User: How can a nanobody grip a largely helical surface where acidic and polar side chains, comfortable in water, lie among small hydrophobic patches? The target is the molybdopterin synthase sulfur carrier subunit from a Vulcanimicrobiota bacterium.

Target: MRRISSDEAHGFPPDVWYMLEPNMKVTVRFFASHREATGCASYGADVPHGACAADVLSQLCETFPRLQPLAHNAAFAINQTQVAPASPLHDGDELAVLPPMAGG

Starting nanobody: QVQLVESGGALVQPGGSLRLSCAASGFTIKVLKVRWYRQAPGKEREWVAGMRNILGVTSYEDSVKGRFTISRDDARNTVYLQMNSLKPEDTAVYYCNVRLERDYWGQGTQVTVSS

Backbone model:
Amino acid sequence: MRRISSDEAHGFPPDVWYMLEPNMKVTVRFFASHREATGCASYGADVPHGACAADVLSQLCETFPRLQPLAHNAAFAINQTQVAPASPLHDGDELAVLPPMAGG
Amino acid sequence: QVQLVESGGALVQPGGSLRLSCAASGFTIKVLKVRWYRQAPGKEREWVAGMRNILGVTSYEDSVKGRFTISRDDARNTVYLQMNSLKPEDTAVYYCNVRLERDYWGQGTQVTVSS
């Protein structure tokens, strides 16, 4: 069994019993100012199992720093259905990051 | 220029309280994972608490759970660590951390719990 370095624990101490946690793959879609900030319309993301839409956005802000000023009020859709930021993702899902949907 | 500045560390008696601040500049702290760490003399830096997304989801190391509370003031771009019921074993330099293209750390703030 190959040991994983403590640097890959992402700032949390590893347990005595460590194991590879499976990642899941999510296709992220960007529109409007989010597309401009990332330079792409579509991005394949590897995220930890159990991540919600808000978690994926936080990871994207690490990858695309220009996304940061736009992220705090983003709206989300998973597989073309609008969802709350706490909504969980599953492997193979498509996550759209949308501008805020203010009434007007 | 990404910067983090911790403050609020002090000498306090056991059972006392302190609030630490981590003021951020050069990025929007709300959208990132923000973590508090501490390092006691002669020990490795250890994770204490974190806030991981725009929803403000928090997590705590077991020994501080119920005593420490992480919170965020988005208007001031600042994260706080409220520390209650302090014990001598909480004595350490406390650091805040964010991860962007690399890990960024503040300079640390000293907390000393002593009778």

Model: It must repay the cost of displacing water with complementary shape and chemistry. All structures and binding effects here are computed estimates that only experiments could confirm. Numbering is sequential along each chain, not by an antibody scheme.

User: What about arginine in place of the binder's Leu32, in CDR1, with threonine in place of Leu100, in CDR3?

Model: Predicted binding is weaker, so the start remains the incumbent. Neither design has a reliable pose to explain why.

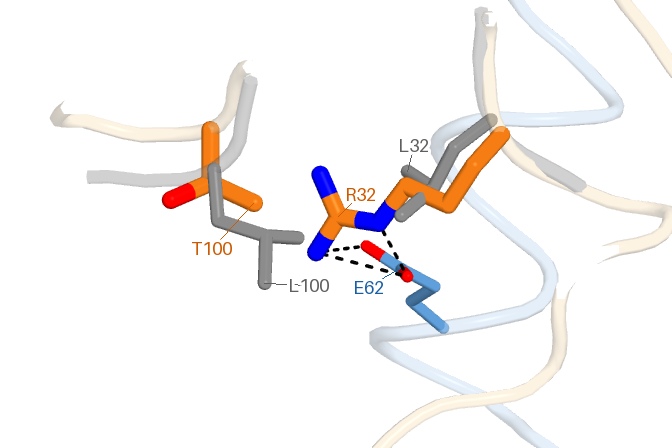
Arginine in place of Leu32 and threonine in place of Leu100, with target Glu62 and the old binder overlaid on the new pose (old side chains gray, new orange, target blue). Only one of the repeated predictions is pictured each time, with dashes for its possible hydrogen bonds; the text follows the consensus of the predictions, so the two can differ.

User: And arginine in place of Lys33, in CDR1, with serine in place of Asn53, in CDR2?

Model: The calculation disfavors the pair. One edit keeps a positive charge and the other shortens a polar side chain, but placement stays uncertain and their effects cannot be separated here.

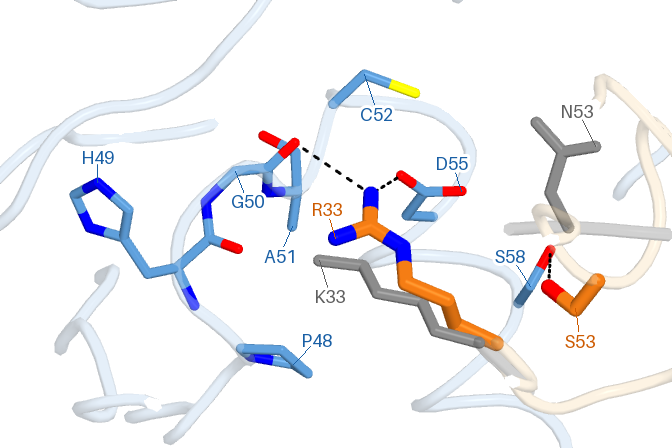
Arginine in place of Lys33 and serine in place of Asn53, with target Cys52, Asp55 and Ser58 and the old binder overlaid on the new pose.

User: Histidine in place of Thr28, in CDR1?

Model: It is expected to hurt, so threonine stays. No dependable contacts account for the result.

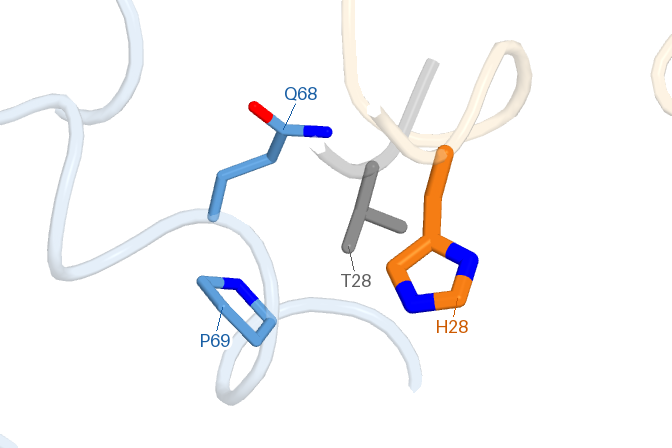
Histidine in place of Thr28, with target Gln68 and Pro69.

User: Methionine in place of Lys30 and glycine in place of Arg35, both in CDR1?

Model: Predicted affinity is lower. This candidate sheds two positive charges, but without a settled pose, blaming them is guesswork.

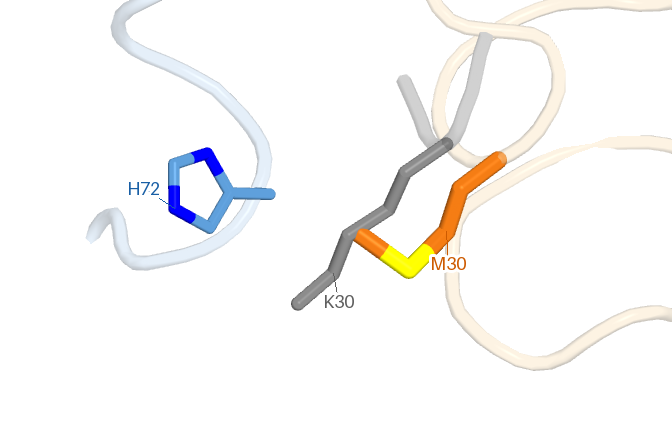
Methionine in place of Lys30, with target His72.

User: What does aspartate in place of Thr28 do?

Model: Predicted binding is essentially unchanged. The added negative charge leaves the docking unresolved, and the edit is dropped.

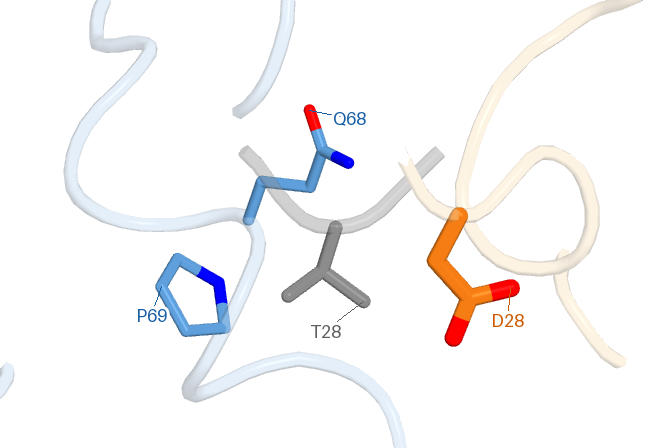
Aspartate in place of Thr28, with target Gln68 and Pro69.

User: Serine in place of Arg35?

Model: The predicted effect is about neutral, and arginine stays. Neither side chain has a trustworthy partner in this background.

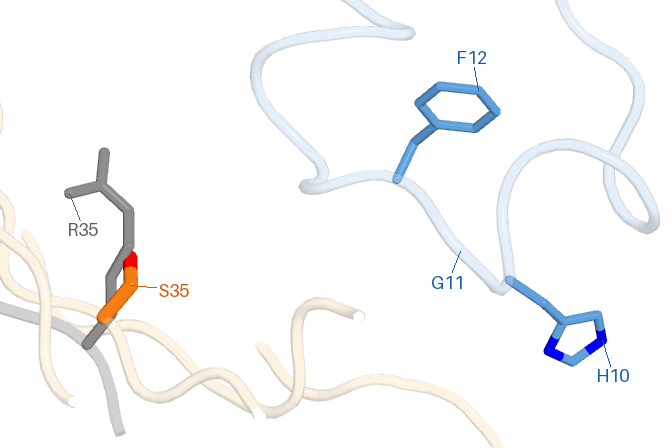
Serine in place of Arg35, with target His10, Gly11 and Phe12.

User: Serine in place of Asn53 by itself?

Model: The predicted effect is negative, leaving the start as incumbent. Serine may therefore have burdened the earlier pair, though no reliable pose shows how.

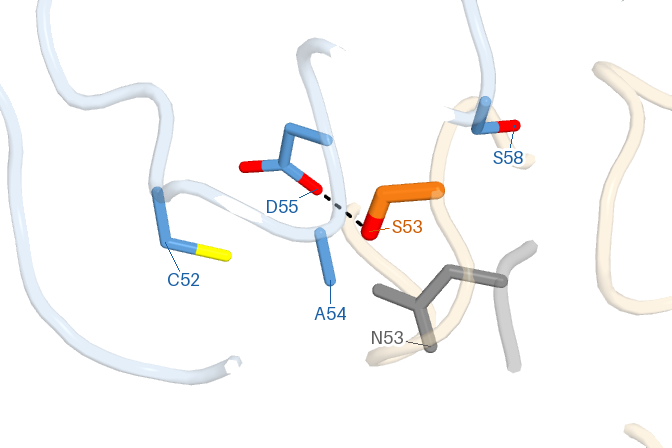
Serine in place of Asn53, with target Ala54, Asp55 and Ser58.

User: Methionine in place of Ile54, in CDR2?

Model: This candidate is favored by the calculation and becomes the incumbent. A credible pose now emerges, with binder Met54 against target Ala54 and Phe76. A flexible, unbranched chain may settle onto that hydrophobic patch more easily than isoleucine.

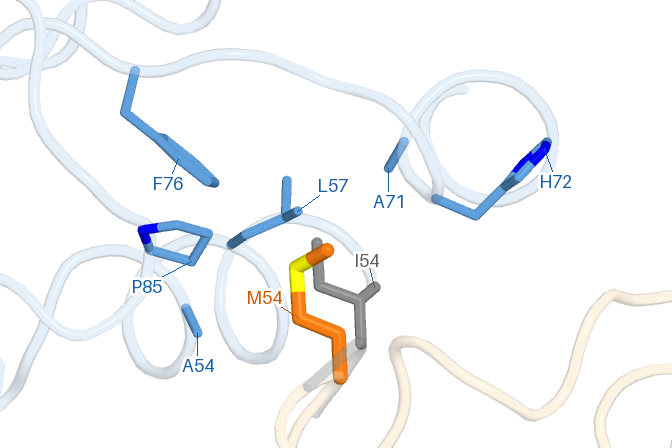
Methionine in place of Ile54, with target Ala54 and Phe76.

User: On that background, arginine in place of Lys33?

Model: Predicted binding is stronger, and the edit is kept. Lysine only grazes target Trp17, Tyr18 and Glu62. Arginine rests against Trp17 and Gln59, hydrogen-bonds to Tyr18 and Gln59, and forms a salt bridge with Glu62, plausibly because its broad guanidinium group reaches several partners at once.

The pose also shifts. Binder Arg35 pairs with target Glu62, binder Arg52 meets target Asp55, and binder Leu100 meets target Gln68. The binder's framework Trp47 leaves target Pro14, and its Met54 leaves target Phe76.

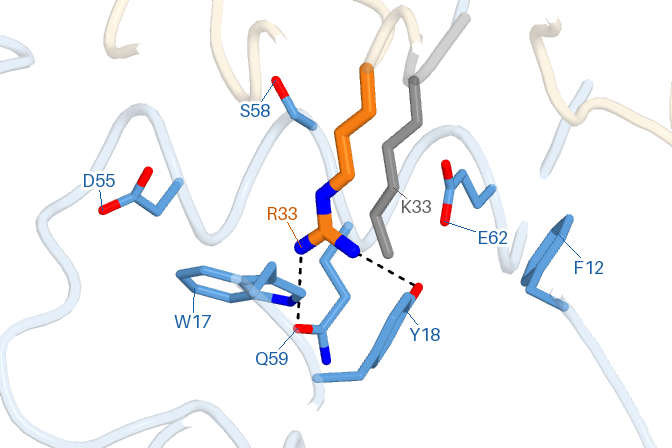
Arginine in place of Lys33, with target Trp17, Tyr18, Gln59 and Glu62.

User: Alanine in place of Leu100 with glycine in place of Glu101, in CDR3?

Model: Predicted affinity is higher, and both edits join the incumbent. Leucine's packing against target Gln68 and glutamate's against Pro65 give way to light alanine contacts and a backbone-to-backbone hydrogen bond between glycine and target Glu62. In CDR1, Thr28 now reaches target Gln68, while Val31 and Leu32 reach target Cys61. Smaller side chains may let the loops sit closer, and removing a negative charge near Glu62 may help, but neither edit can be credited alone.

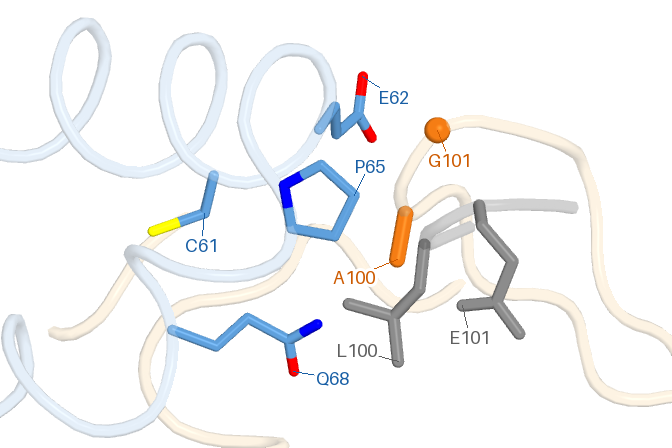
Alanine in place of Leu100 and glycine in place of Glu101, with target Cys61, Glu62, Pro65 and Gln68.

User: How does histidine in place of Arg35 fare?

Model: It is disfavored by the calculation. Arginine now forms salt bridges with target Asp15 and Glu62, whereas the shorter, mostly neutral histidine leans on Pro13. Binder Arg33 also loses packing against target Gln59, although Met54 regains target Phe76. The lost bridges are a likely cause; serine may be tolerated in the starting design because that design lacks this settled pose.

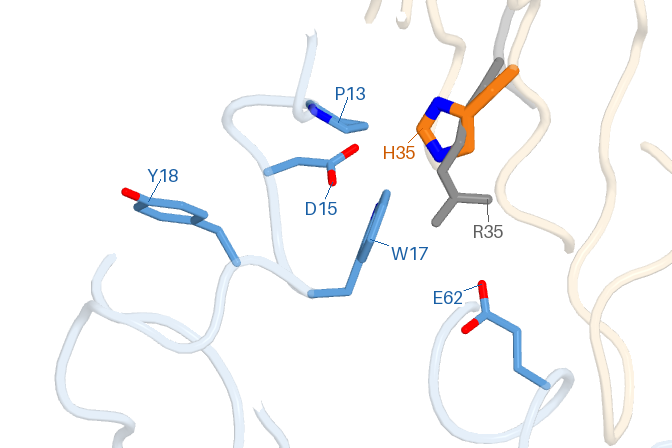
Histidine in place of Arg35, with target Pro13, Asp15 and Glu62.

User: Arginine in place of Asn53?

Model: Predicted binding is much weaker. Asparagine fits against target Ala54 and hydrogen-bonds to Asp55, while the arginine candidate has no reliable pose. A compact polar fit seems to matter more here than opposite charge.

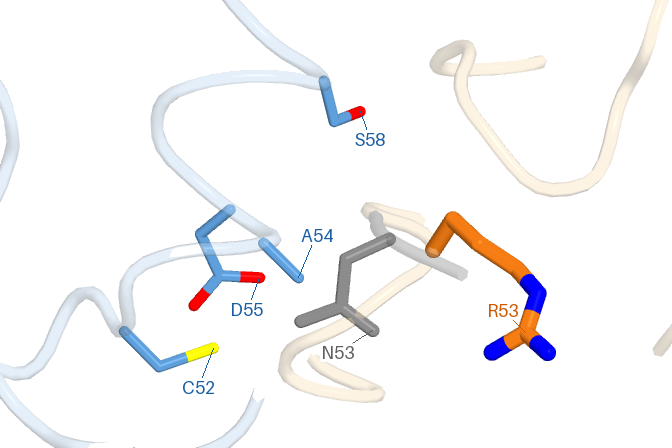
Arginine in place of Asn53, with target Ala54 and Asp55.

User: Leucine in place of Val31, in CDR1, with tyrosine in place of Gly101?

Model: The predicted effect is strongly negative. Both positions keep their backbone hydrogen bonds, leucine adds target Leu57 to valine's contacts, and tyrosine meets target Pro65. Despite further gains elsewhere, binder Thr28 loses packing against target Gln68, as does binder Arg33 against Gln59 and Glu62. Extra bulk may disturb the close fit, but either edit could be responsible.

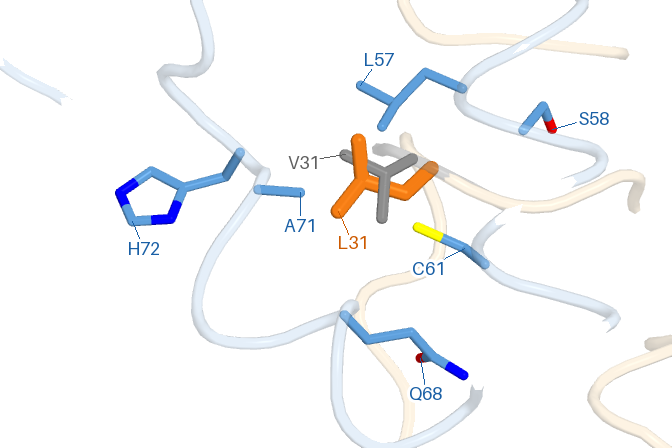
Leucine in place of Val31, with target Leu57, Cys61, Gln68, Ala71 and His72.

User: Phenylalanine in place of Arg35, with tryptophan in place of Asp103 in CDR3?

Model: Predicted affinity is far lower. Phenylalanine trades arginine's salt bridges for contact with target Pro13, and tryptophan merely brushes target Asp7, where aspartate has no steady partner. The pose shifts, and binder Arg33 stops packing against target Gln59. Losing the bridges fits the histidine result, though tryptophan may add to the cost.

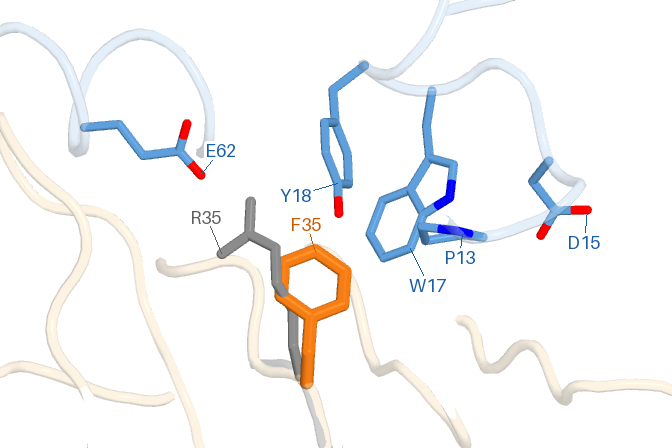
Phenylalanine in place of Arg35, with target Pro13, Asp15 and Glu62.

User: Arginine in place of Phe27, in CDR1, with leucine in place of Asn53?

Model: The pair is expected to hurt greatly, and the pose becomes uncertain. Phenylalanine only skims target Gln68, while asparagine makes a hydrogen bond to target Asp55 that leucine's side chain cannot. That agrees with the other replacements of Asn53, without clearing the edit at Phe27.

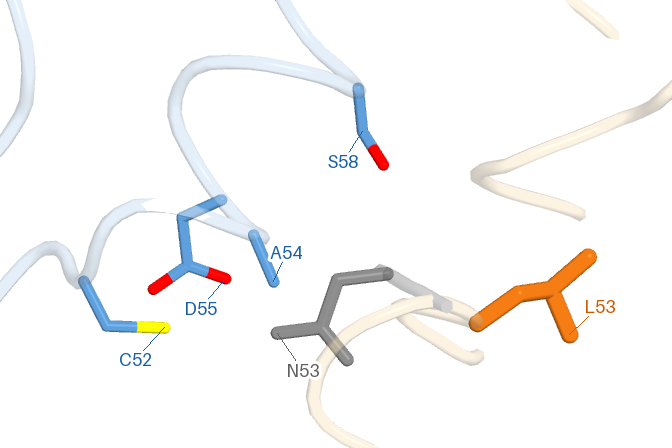
Leucine in place of Asn53, overlaid on the earlier design's pose, with target Ala54 and Asp55.

User: Glutamine in place of Phe27?

Model: The calculation disfavors it. Both side chains lightly touch target Gln68, and glutamine also brushes Pro69. However, binder Thr28 loses its packing against Gln68, and binder Arg52 its backbone hydrogen bond to target Ser58. Phenylalanine may act indirectly by supporting the loop's shape.

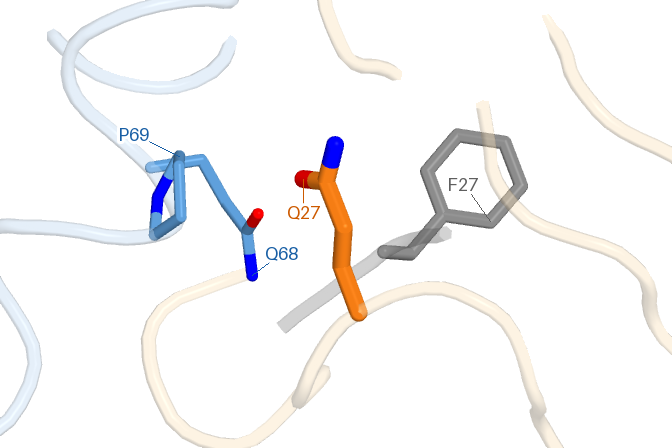
Glutamine in place of Phe27, with target Gln68 and Pro69.

User: Glutamine in place of Arg99, in CDR3?

Model: Predicted binding is weaker, so the incumbent stands. Both side chains lie against target Glu62, so the contacts do not explain it. Losing positive charge near that acid is one possibility.

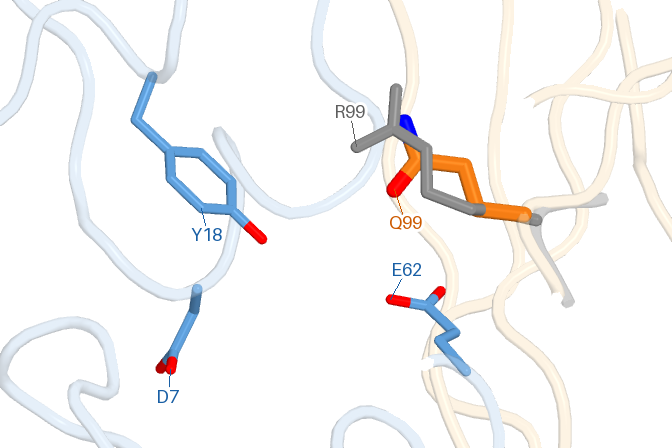
Glutamine in place of Arg99, with target Asp7, Tyr18 and Glu62.

User: Which design comes out best overall?

Model: The one with arginine in place of Lys33, methionine in place of Ile54, alanine in place of Leu100 and glycine in place of Glu101. Its predicted binding is far stronger than the start's, and its interface is confidently modelled.

Final nanobody: QVQLVESGGALVQPGGSLRLSCAASGFTIKVLRVRWYRQAPGKEREWVAGMRNMLGVTSYEDSVKGRFTISRDDARNTVYLQMNSLKPEDTAVYYCNVRAGRDYWGQGTQVTVSS

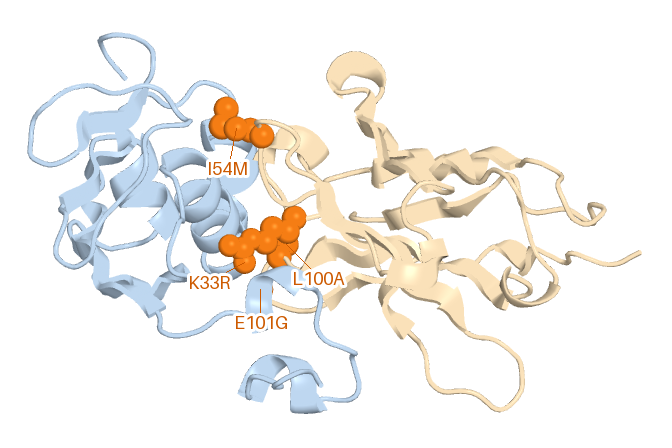
The whole final complex, with the target pale blue, the binder pale orange and side chains that differ from the start as orange spheres.

User: What does this target want from a binder?

Model: The predictions favor arginines around its acids: binder Arg33 and Arg99 beside target Glu62, Arg35 bridging target Asp15 and Glu62, and Arg52 paired with target Asp55. At binder position 53, also facing Asp55, they prefer compact, polar asparagine.

Hydrophobic packing comes from binder Val31 and Leu32 around target Cys61 and Gln68, and from flexible Met54 and its neighbor Leu55 around target Ala54. The roles of Arg52 and Leu55 rest on modelled contacts alone. Small residues at binder positions 100 and 101 are favored as a pair, with the backbone bonding to target Glu62.

The predictions argue against replacing the binder's Asn53, removing the charge of Arg35 or Arg99 in this pose, putting glutamine in place of Phe27, or enlarging positions 31 and 101 together, even when that adds contacts.